Substitutions in a minibinder designed against a SpoVG family protein

The starting design was a helical minibinder of 94 residues that laid its second and third helices against the strands of a SpoVG family protein from unclassified Candidatus Peregrinibacteria.

Target: MTDFQISDVRIIPVHPNGGLVAFASCIINRKLYLSSIAIHKKLDGSGLRLTYPTKKGSGKDFTIFHPLEPSLSKTMEEAVFAEYQRLYD

Starting binder: SEAAEAIAKALKSLSPMEQARHIDFIVMAIIAAEASDDPEETIEIAADYIITSLLEESGKKLDKKELVEFLRKAFKEYGDDPEAFFEFLQELLS

The predicted pose of the binder on its target:
């Protein structure tokens, strides 16, 4: 039932650096701007995945933000990957 | 510098929320350039996004060559310290 609208997707490519291929920004529901989302090629070659920005803590990194609901995560992936593939596939 | 003044003028014409978004995107561009094997390509693409959105939101038209030079200098100075770059941009706009 909860629909998330992803808009204003921007892709800045990283010319090749291991699995990291780009950074993205977007707007959720025309109200929330998110950025510094990393796009990676999966090691097994099966596609793309997102990682969310982190900051260092004692002994490990902690995300600054990430989706809690799987449907939001998937909607963000769909929008971001579609734009990446449109520009660079 | 002349490029920094032009960029600051354009950013100052935005609402506070639009200004914050542009500052964040500019910082993301420098982070991306540091991670890239071809930072110049990254900077050029980021500049295109910035020019388009500033024109749409503020009516200010930035010269691409000047913006690229600003980003190139920022990358050289702040590429390994995005927090310092964020602080620099905040100070530039104060």
């Amino acid at each position: 039932m909860t629909d998330f609208q992803i808009s204003d997707v921007r892709i800045i490519p990283v010319h090749p650096n291991g699995g990291l291929v780009a950074f993205a920004s977007c707007i959720i529901n025309r109200k929330l701007y998110l950025s510094s989302i990393a796009i990676h090629k999966k090691l097994d070659g099966s596609g793309l995945r997102l990682t969310y920005p982190t900051k260092k803590g004692s002994g490990k990194d902690f995300t600054i933000f990430h989706p809690l609901e799987p449907s939001l995560s998937k909607t963000m992936e769909e929008a971001v990957f579609a734009e990446y593939q449109r520009l660079y596939d | 510098s002349e490029a920094a003044e032009a960029i600051a003028k354009a950013l100052k014409s935005l609402s506070p929320m639009e200004q914050a978004r542009h500052i964040d995107f500019i910082v993301m561009a420098i982070i991306a350039a540091e991670a890239s094997d071809d930072p110049e390509e990254t900077i050029e693409i980021a500049a295109d996004y910035i020019i388009t959105s500033l024109l749409e939101e503020s009516g200010k038209k930035l010269d691409k060559k000047e913006l690229v030079e600003f980003l190139r200098k920022a990358f050289k100075e702040y590429g390994d310290d995005p927090e310092a770059f964020f602080e620099f941009l905040q100070e530039l706009l104060s």

On binder helix 2, Phe25, Met28, Ile31 and Ala32 covered a hydrophobic patch around target Ile12 and Phe23, while Arg21 and Asp24 made polar contacts. The following loop met target Val14 and His15, and helix 3 ran along target Arg10 to Pro13. All structures and outcomes were computed, and none was measured in a laboratory.

1. The first variant was Arg21→Leu/Asp24→Glu. Arg21 had formed a salt bridge with target Asp8, and Asp24 had hydrogen-bonded to target Tyr33 and Ser35. Predicted affinity fell sharply, so the starting design remained the incumbent, the best so far. The binder could not be placed reliably. Losing the charge pair, lengthening the acid, or both may have disrupted this polar anchor.

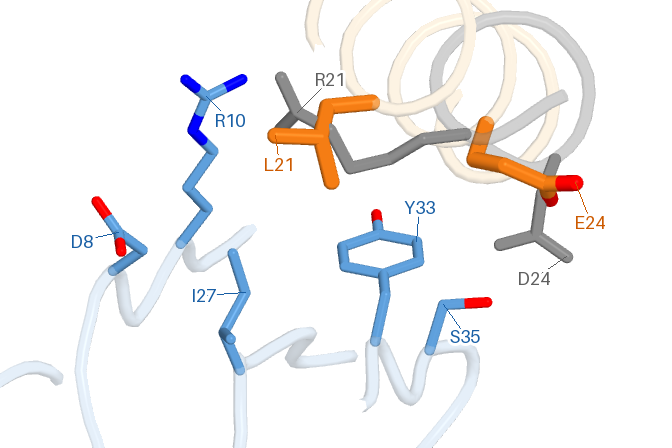
Arg21→Leu/Asp24→Glu near target Asp8, Tyr33 and Ser35, with old side chains gray, new ones orange and target residues blue. Dashes in these pictures mark polar contacts in a single prediction; a bond that most other predictions lack is treated as absent in the text.

2. Ser36→Gly/Ser53→Glu changed a loop serine that touched target Val14 and bonded to the His15 backbone, and a helix 3 serine that grazed target Arg10. The pair was predicted to impair binding severely. Gly36 only brushed the target, and Glu53 found no lasting partner. Glycine lacks the bonding hydroxyl and may also have loosened the loop.

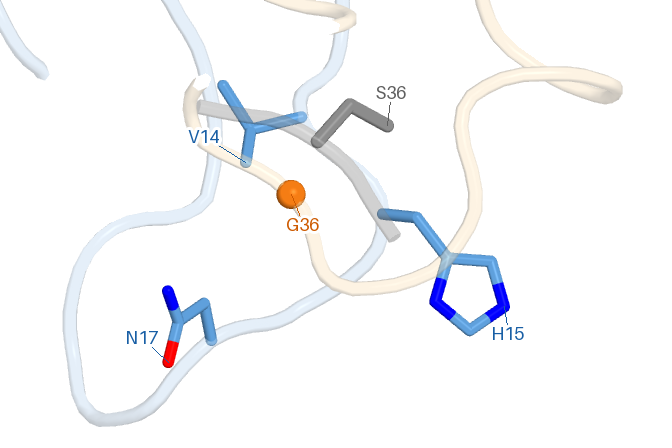
Ser36→Gly beside target Val14, His15 and Asn17.

3. Tyr49→Gln/Ser53→Gln altered helix 3, where Tyr49 rested against target Arg10 and bonded to the Ile11 backbone, and Ser53 scarcely reached Arg10. Predicted affinity rose, and this variant became the incumbent. Gln49 kept the backbone bond and added one to target Tyr88. Target Arg10 gained a hydrogen bond from Gln53 and a salt bridge with binder Glu57, suggesting that long polar side chains suited its surroundings.

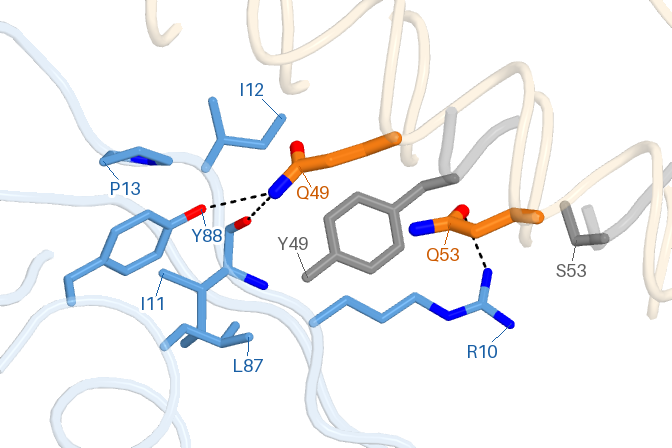
Tyr49→Gln/Ser53→Gln with target Arg10, Ile11 and Tyr88.

4. In Arg21→Glu/Thr42→Pro, the arginine had paired with target Asp8 and leaned on Ile27 and Tyr33, while the threonine lightly touched target Ile12 to His15. A large fall in predicted affinity followed. Glu21 retained only Tyr33. An acid facing Asp8 was probably repelled, and proline may have disturbed helix 3.

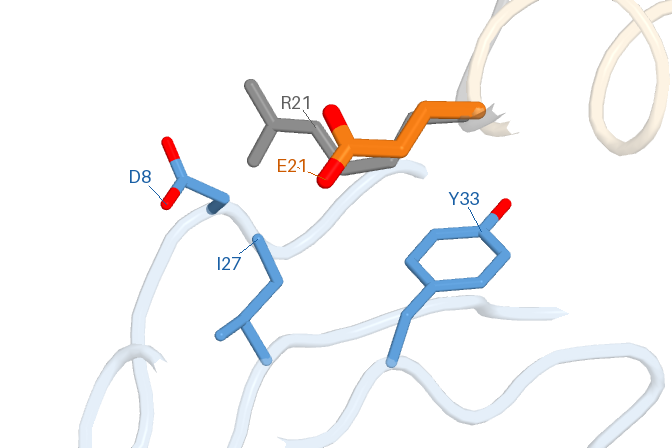
Arg21→Glu with target Asp8, Ile27 and Tyr33.

5. Ser36→Tyr/Gln49→Asn replaced two residues that bonded to the target backbone, at His15 and Ile11 respectively. Predicted affinity fell steeply, and no dependable binding mode emerged. Tyrosine may have been too bulky for the loop, or asparagine too short to preserve the bonds of Gln49.

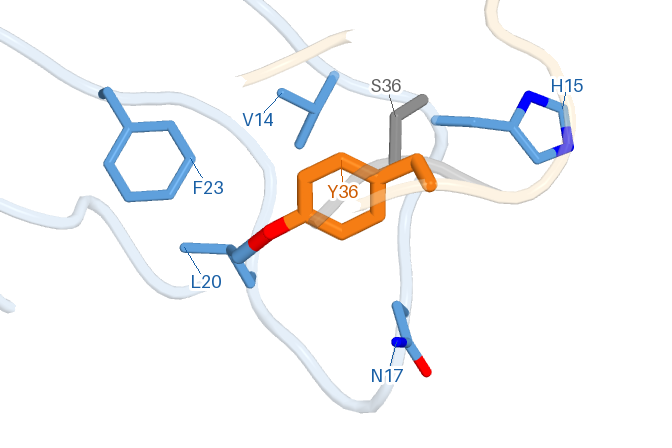
Ser36→Tyr near target Val14, His15 and Asn17.

6. Arg21→Lys/His22→Leu/Phe25→His changed the partner of target Asp8, a histidine grazing target Arg10, and a ring lying on target Arg10 and Ile12. Together they were predicted to impair binding greatly. Lys21 kept the salt bridge but lost target Ile27 and Tyr33, Leu22 made no persistent contact, and His25 touched only Ile12. Preserving the charge pair was apparently insufficient when the surrounding packing thinned.

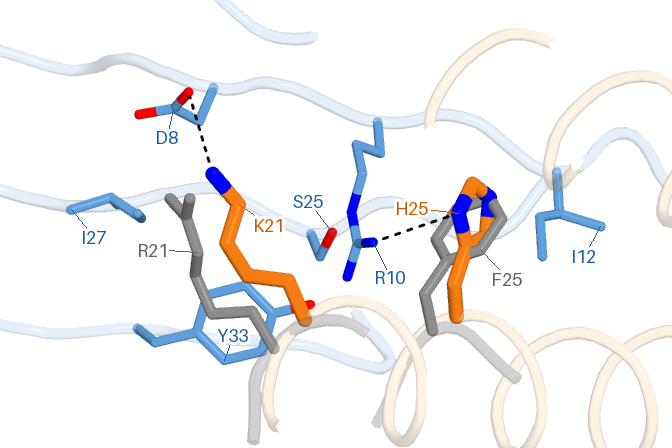
Arg21→Lys/Phe25→His with target Asp8, Arg10, Ile12 and Tyr33.

7. Next came Phe25→Ile/Ile45→Arg, at residues covering target Arg10 and Ile12, and target Pro13, respectively. Predicted affinity fell. Both replacements kept those partners, but binder Met28 lost target Ser25 and binder Ala32 lost target Ile12, while new hydrogen bonds reached target His15. The contacts gave no clear explanation, though isoleucine may have filled the site less well than a ring.

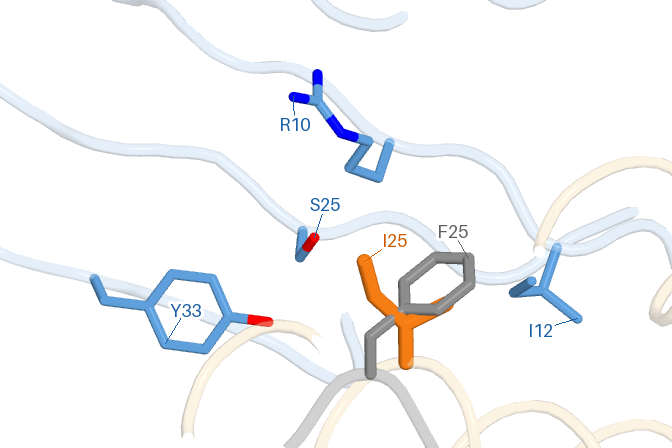
Phe25→Ile against target Arg10 and Ile12.

8. Before His22→Asn/Ile45→Gly/Glu57→Asp, His22 had skimmed target Arg10, Ile45 had rested on target Pro13, and Glu57 had paired with Arg10. The combination was predicted to improve binding and was carried forward. Asn22 hydrogen-bonded to Arg10, Asp57 kept the salt bridge, and binder Phe25 reached target Ile11. Closer engagement around Arg10 plausibly outweighed the faint contact of Gly45 with Pro13, but no single substitution could be credited.

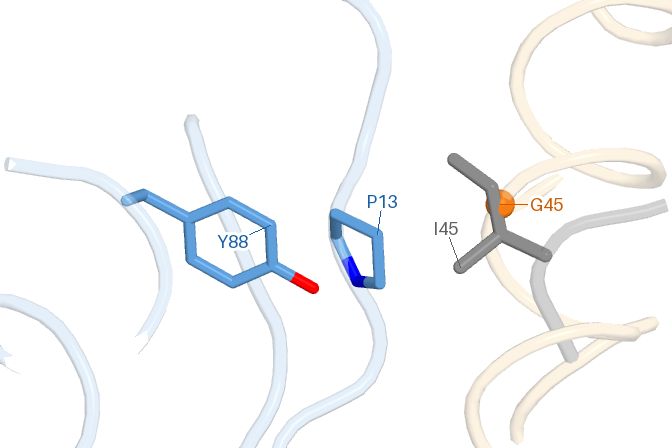
Ile45→Gly near target Pro13 and Tyr88.

9. Glu2→Leu/Ala29→Gly combined a helix 1 position lacking regular target contact with a helix 2 alanine that just reached target Ile12. Predicted affinity rose, giving a new incumbent. Neither replacement gained contacts, and binder Ser36 traded its hydrogen bond with target His15 for packing. These small shifts did not explain the gain.

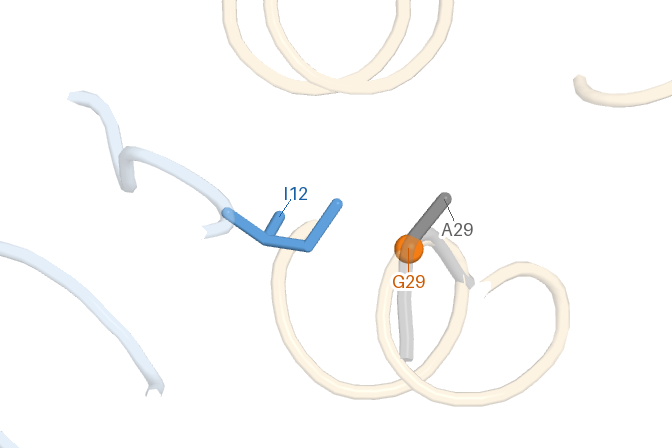
Ala29→Gly beside target Ile12.

10. Ile31→Thr/Ala35→Leu/Asp57→Asn changed two residues lying against target Phe23 and the acid paired with target Arg10. The set was predicted to impair binding. Leu35 kept the alanine's contacts, but Thr31 and Asn57 disengaged, and the bridge from binder Arg21 to target Asp8 disappeared. Reduced hydrophobic cover and weaker charge pairing could both have contributed.

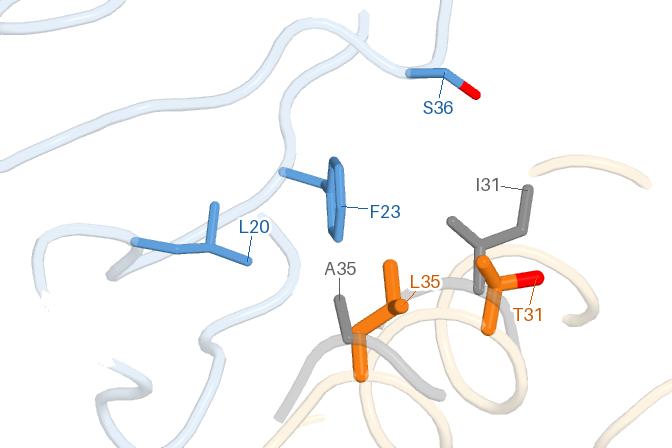
Ile31→Thr/Ala35→Leu near target Leu20 and Phe23.

11. Ile31→Arg/Asp57→Ser again replaced partners of target Phe23 and Arg10. Predicted affinity held roughly steady, and the incumbent stayed. Arg31 brushed target Phe23 and Ser36, while both salt bridges, to target Arg10 and Asp8, vanished. They therefore seemed dispensable here, which cast doubt on their role in the preceding decline.

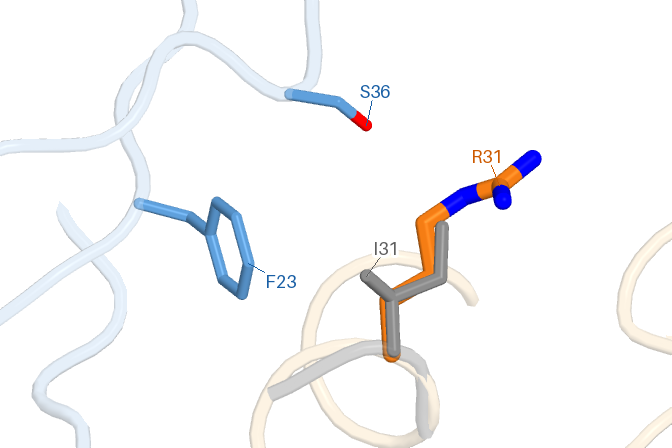
Ile31→Arg beside the target's Phe23 and Ser36.

12. Ile30→Leu/Pro39→Ser involved residues of helices 2 and 3 with no sustained target contact. Predicted affinity fell. The replacements stayed off the target too, but binder Phe25 lost target Ile11, and binder Ser36 and Asp37 lost contacts with target His15. An indirect change in helix packing or loop shape was possible.

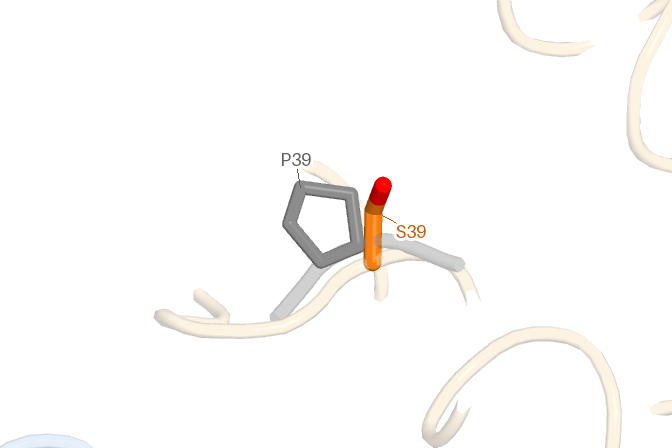
Pro39→Ser, with no target residue close enough to draw.

13. None of the residues replaced in Glu34→Lys/Pro39→Ser/Ala84→Gly, on helices 2, 3 and 5, had consistently touched the target. Predicted affinity was essentially unchanged, and the variant was not adopted. The contacts also stayed the same, as might be expected outside the interface.

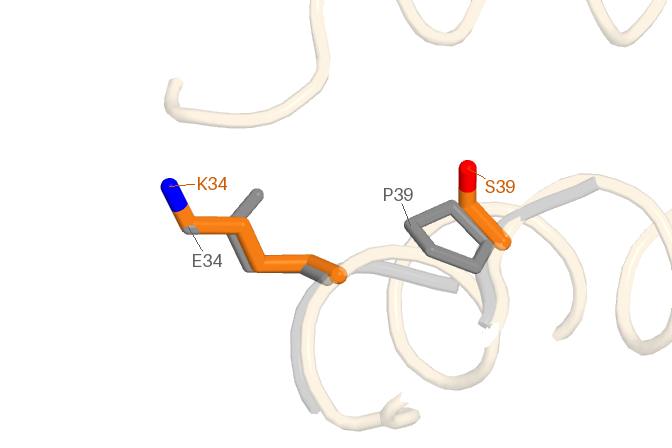
Glu34→Lys/Pro39→Ser, with no target residue within drawing range.

14. Glu69→Lys/Ser94→Gln altered helix 4 and the C-terminus, neither site engaging the target. The variant came out about level in predicted affinity, leaving the incumbent in place. The new residues likewise found no partners, probably explaining the neutral result.

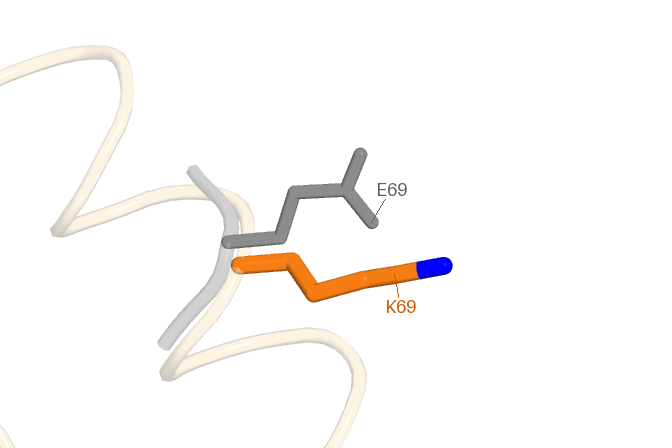
Glu69→Lys, with no target residue nearby.

15. Glu34→Lys/Pro39→Ser revisited two positions outside the interface, this time retaining Ala84. Predicted affinity fell drastically, and the binder's placement became uncertain. Only Ala84→Gly separated this from the neutral variant 13, a difference the contacts could not explain, so the earlier tolerance deserved caution.

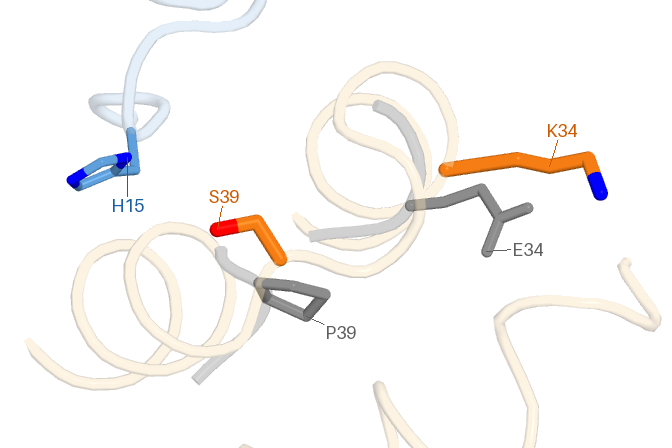
Glu34→Lys/Pro39→Ser overlaid on the incumbent's pose, with target His15.

16. Phe25→Val/Ser36→Asp replaced the ring spanning target Arg10, Ile11 and Ile12 and the serine against target His15. The pair was predicted to impair binding heavily, and no trustworthy arrangement of the complex resulted. Valine may have underfilled the ring's site, while the loop may have accommodated a charge poorly.

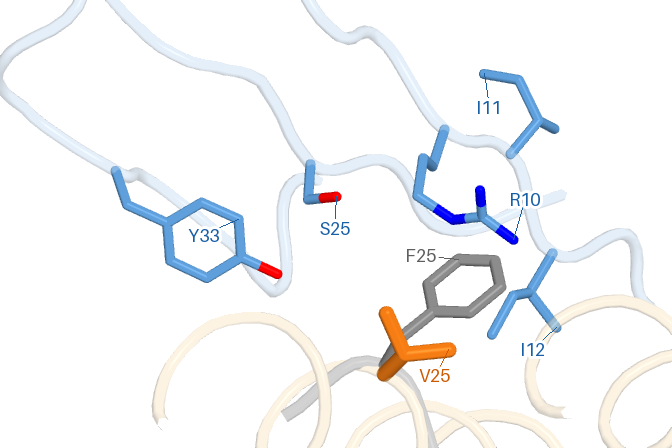
Phe25→Val with target Arg10, Ile11 and Ile12.

17. Arg21→Glu/Ser36→Thr exchanged the arginine contacting target Asp8, Arg10, Ile27 and Tyr33, along with the serine beside target His15. Predicted affinity fell far below the incumbent's, with no well-defined docking. Repulsion from Asp8 was again plausible, perhaps compounded by a branched residue in the loop.

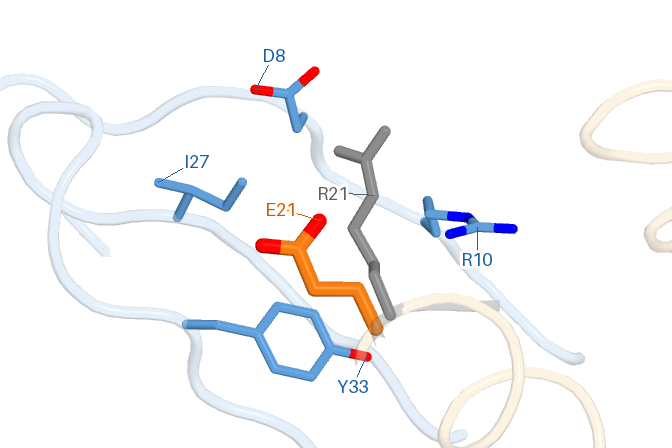
Arg21→Glu near target Asp8, Arg10, Ile27 and Tyr33.

18. Arg21→Glu/Glu41→Ser changed the same partner of target Asp8 and a helix 3 glutamate touching target His15. Predicted affinity fell, though less than in the other Glu21 variants. Glu21 kept target Tyr33 and made a backbone hydrogen bond with Arg10 but lost Asp8 and Ile27, while Ser41 still touched His15. The charge reversal was the likelier cause, although it was never tested alone.

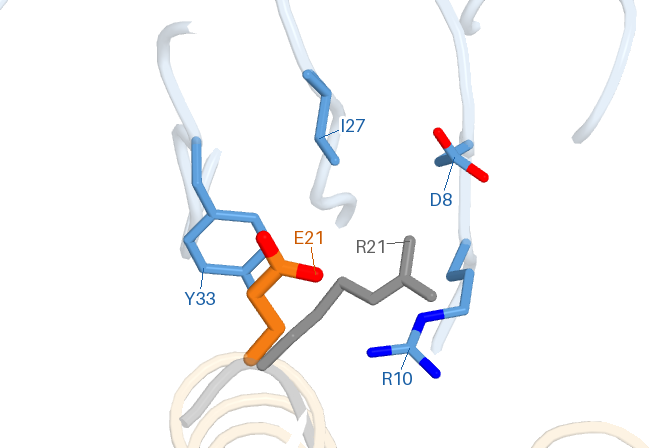
Arg21→Glu among target Asp8, Arg10, Ile27 and Tyr33.

The best design was variant 9, whose predicted affinity stood far above that of the start. It had accumulated Glu2→Leu/His22→Asn/Ala29→Gly/Ile45→Gly/Tyr49→Gln/Ser53→Gln/Glu57→Asp, and its interface was modelled with confidence.

Final binder: SLAAEAIAKALKSLSPMEQARNIDFIVMGIIAAEASDDPEETIEGAADQIITQLLEDSGKKLDKKELVEFLRKAFKEYGDDPEAFFEFLQELLS

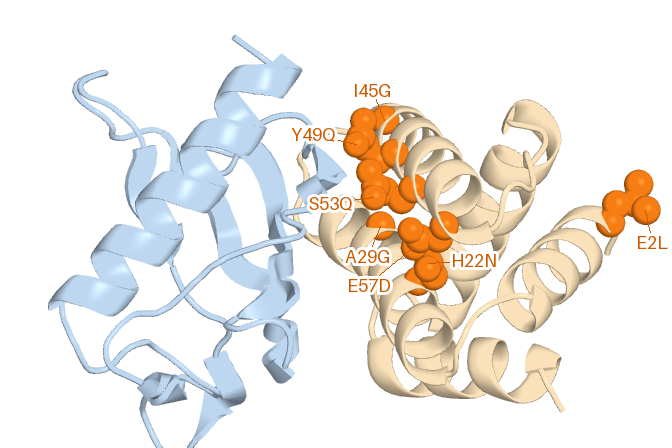
The final complex, with the target pale blue, the binder pale orange and side chains differing from the start as orange spheres.

The predictions favored a hydrophobic face on helix 2, with an aromatic Phe25 over target Arg10 to Ile12, and binder Met28, Ile31, Ala32 and Ala35 around target Phe23. Beside this face, binder Arg21 supplied both a charge for target Asp8 and packing against Ile27 and Tyr33, while binder Asp24 hydrogen-bonded to target Tyr33 and Ser35. Target Arg10 was best served by polar partners such as binder Gln53 and Asp57, although the acid could be lost in one combination. Target His15 was enclosed by the binder's polar Ser36, Asp37, Asp38, Glu41 and Thr42.

Every variant that replaced binder Arg21, Phe25 or Ser36 lost predicted affinity, always alongside other substitutions. With that caveat, the predictions favored keeping all three, treating binder Pro39 cautiously, and avoiding an acid at position 21 or a smaller side chain at position 25.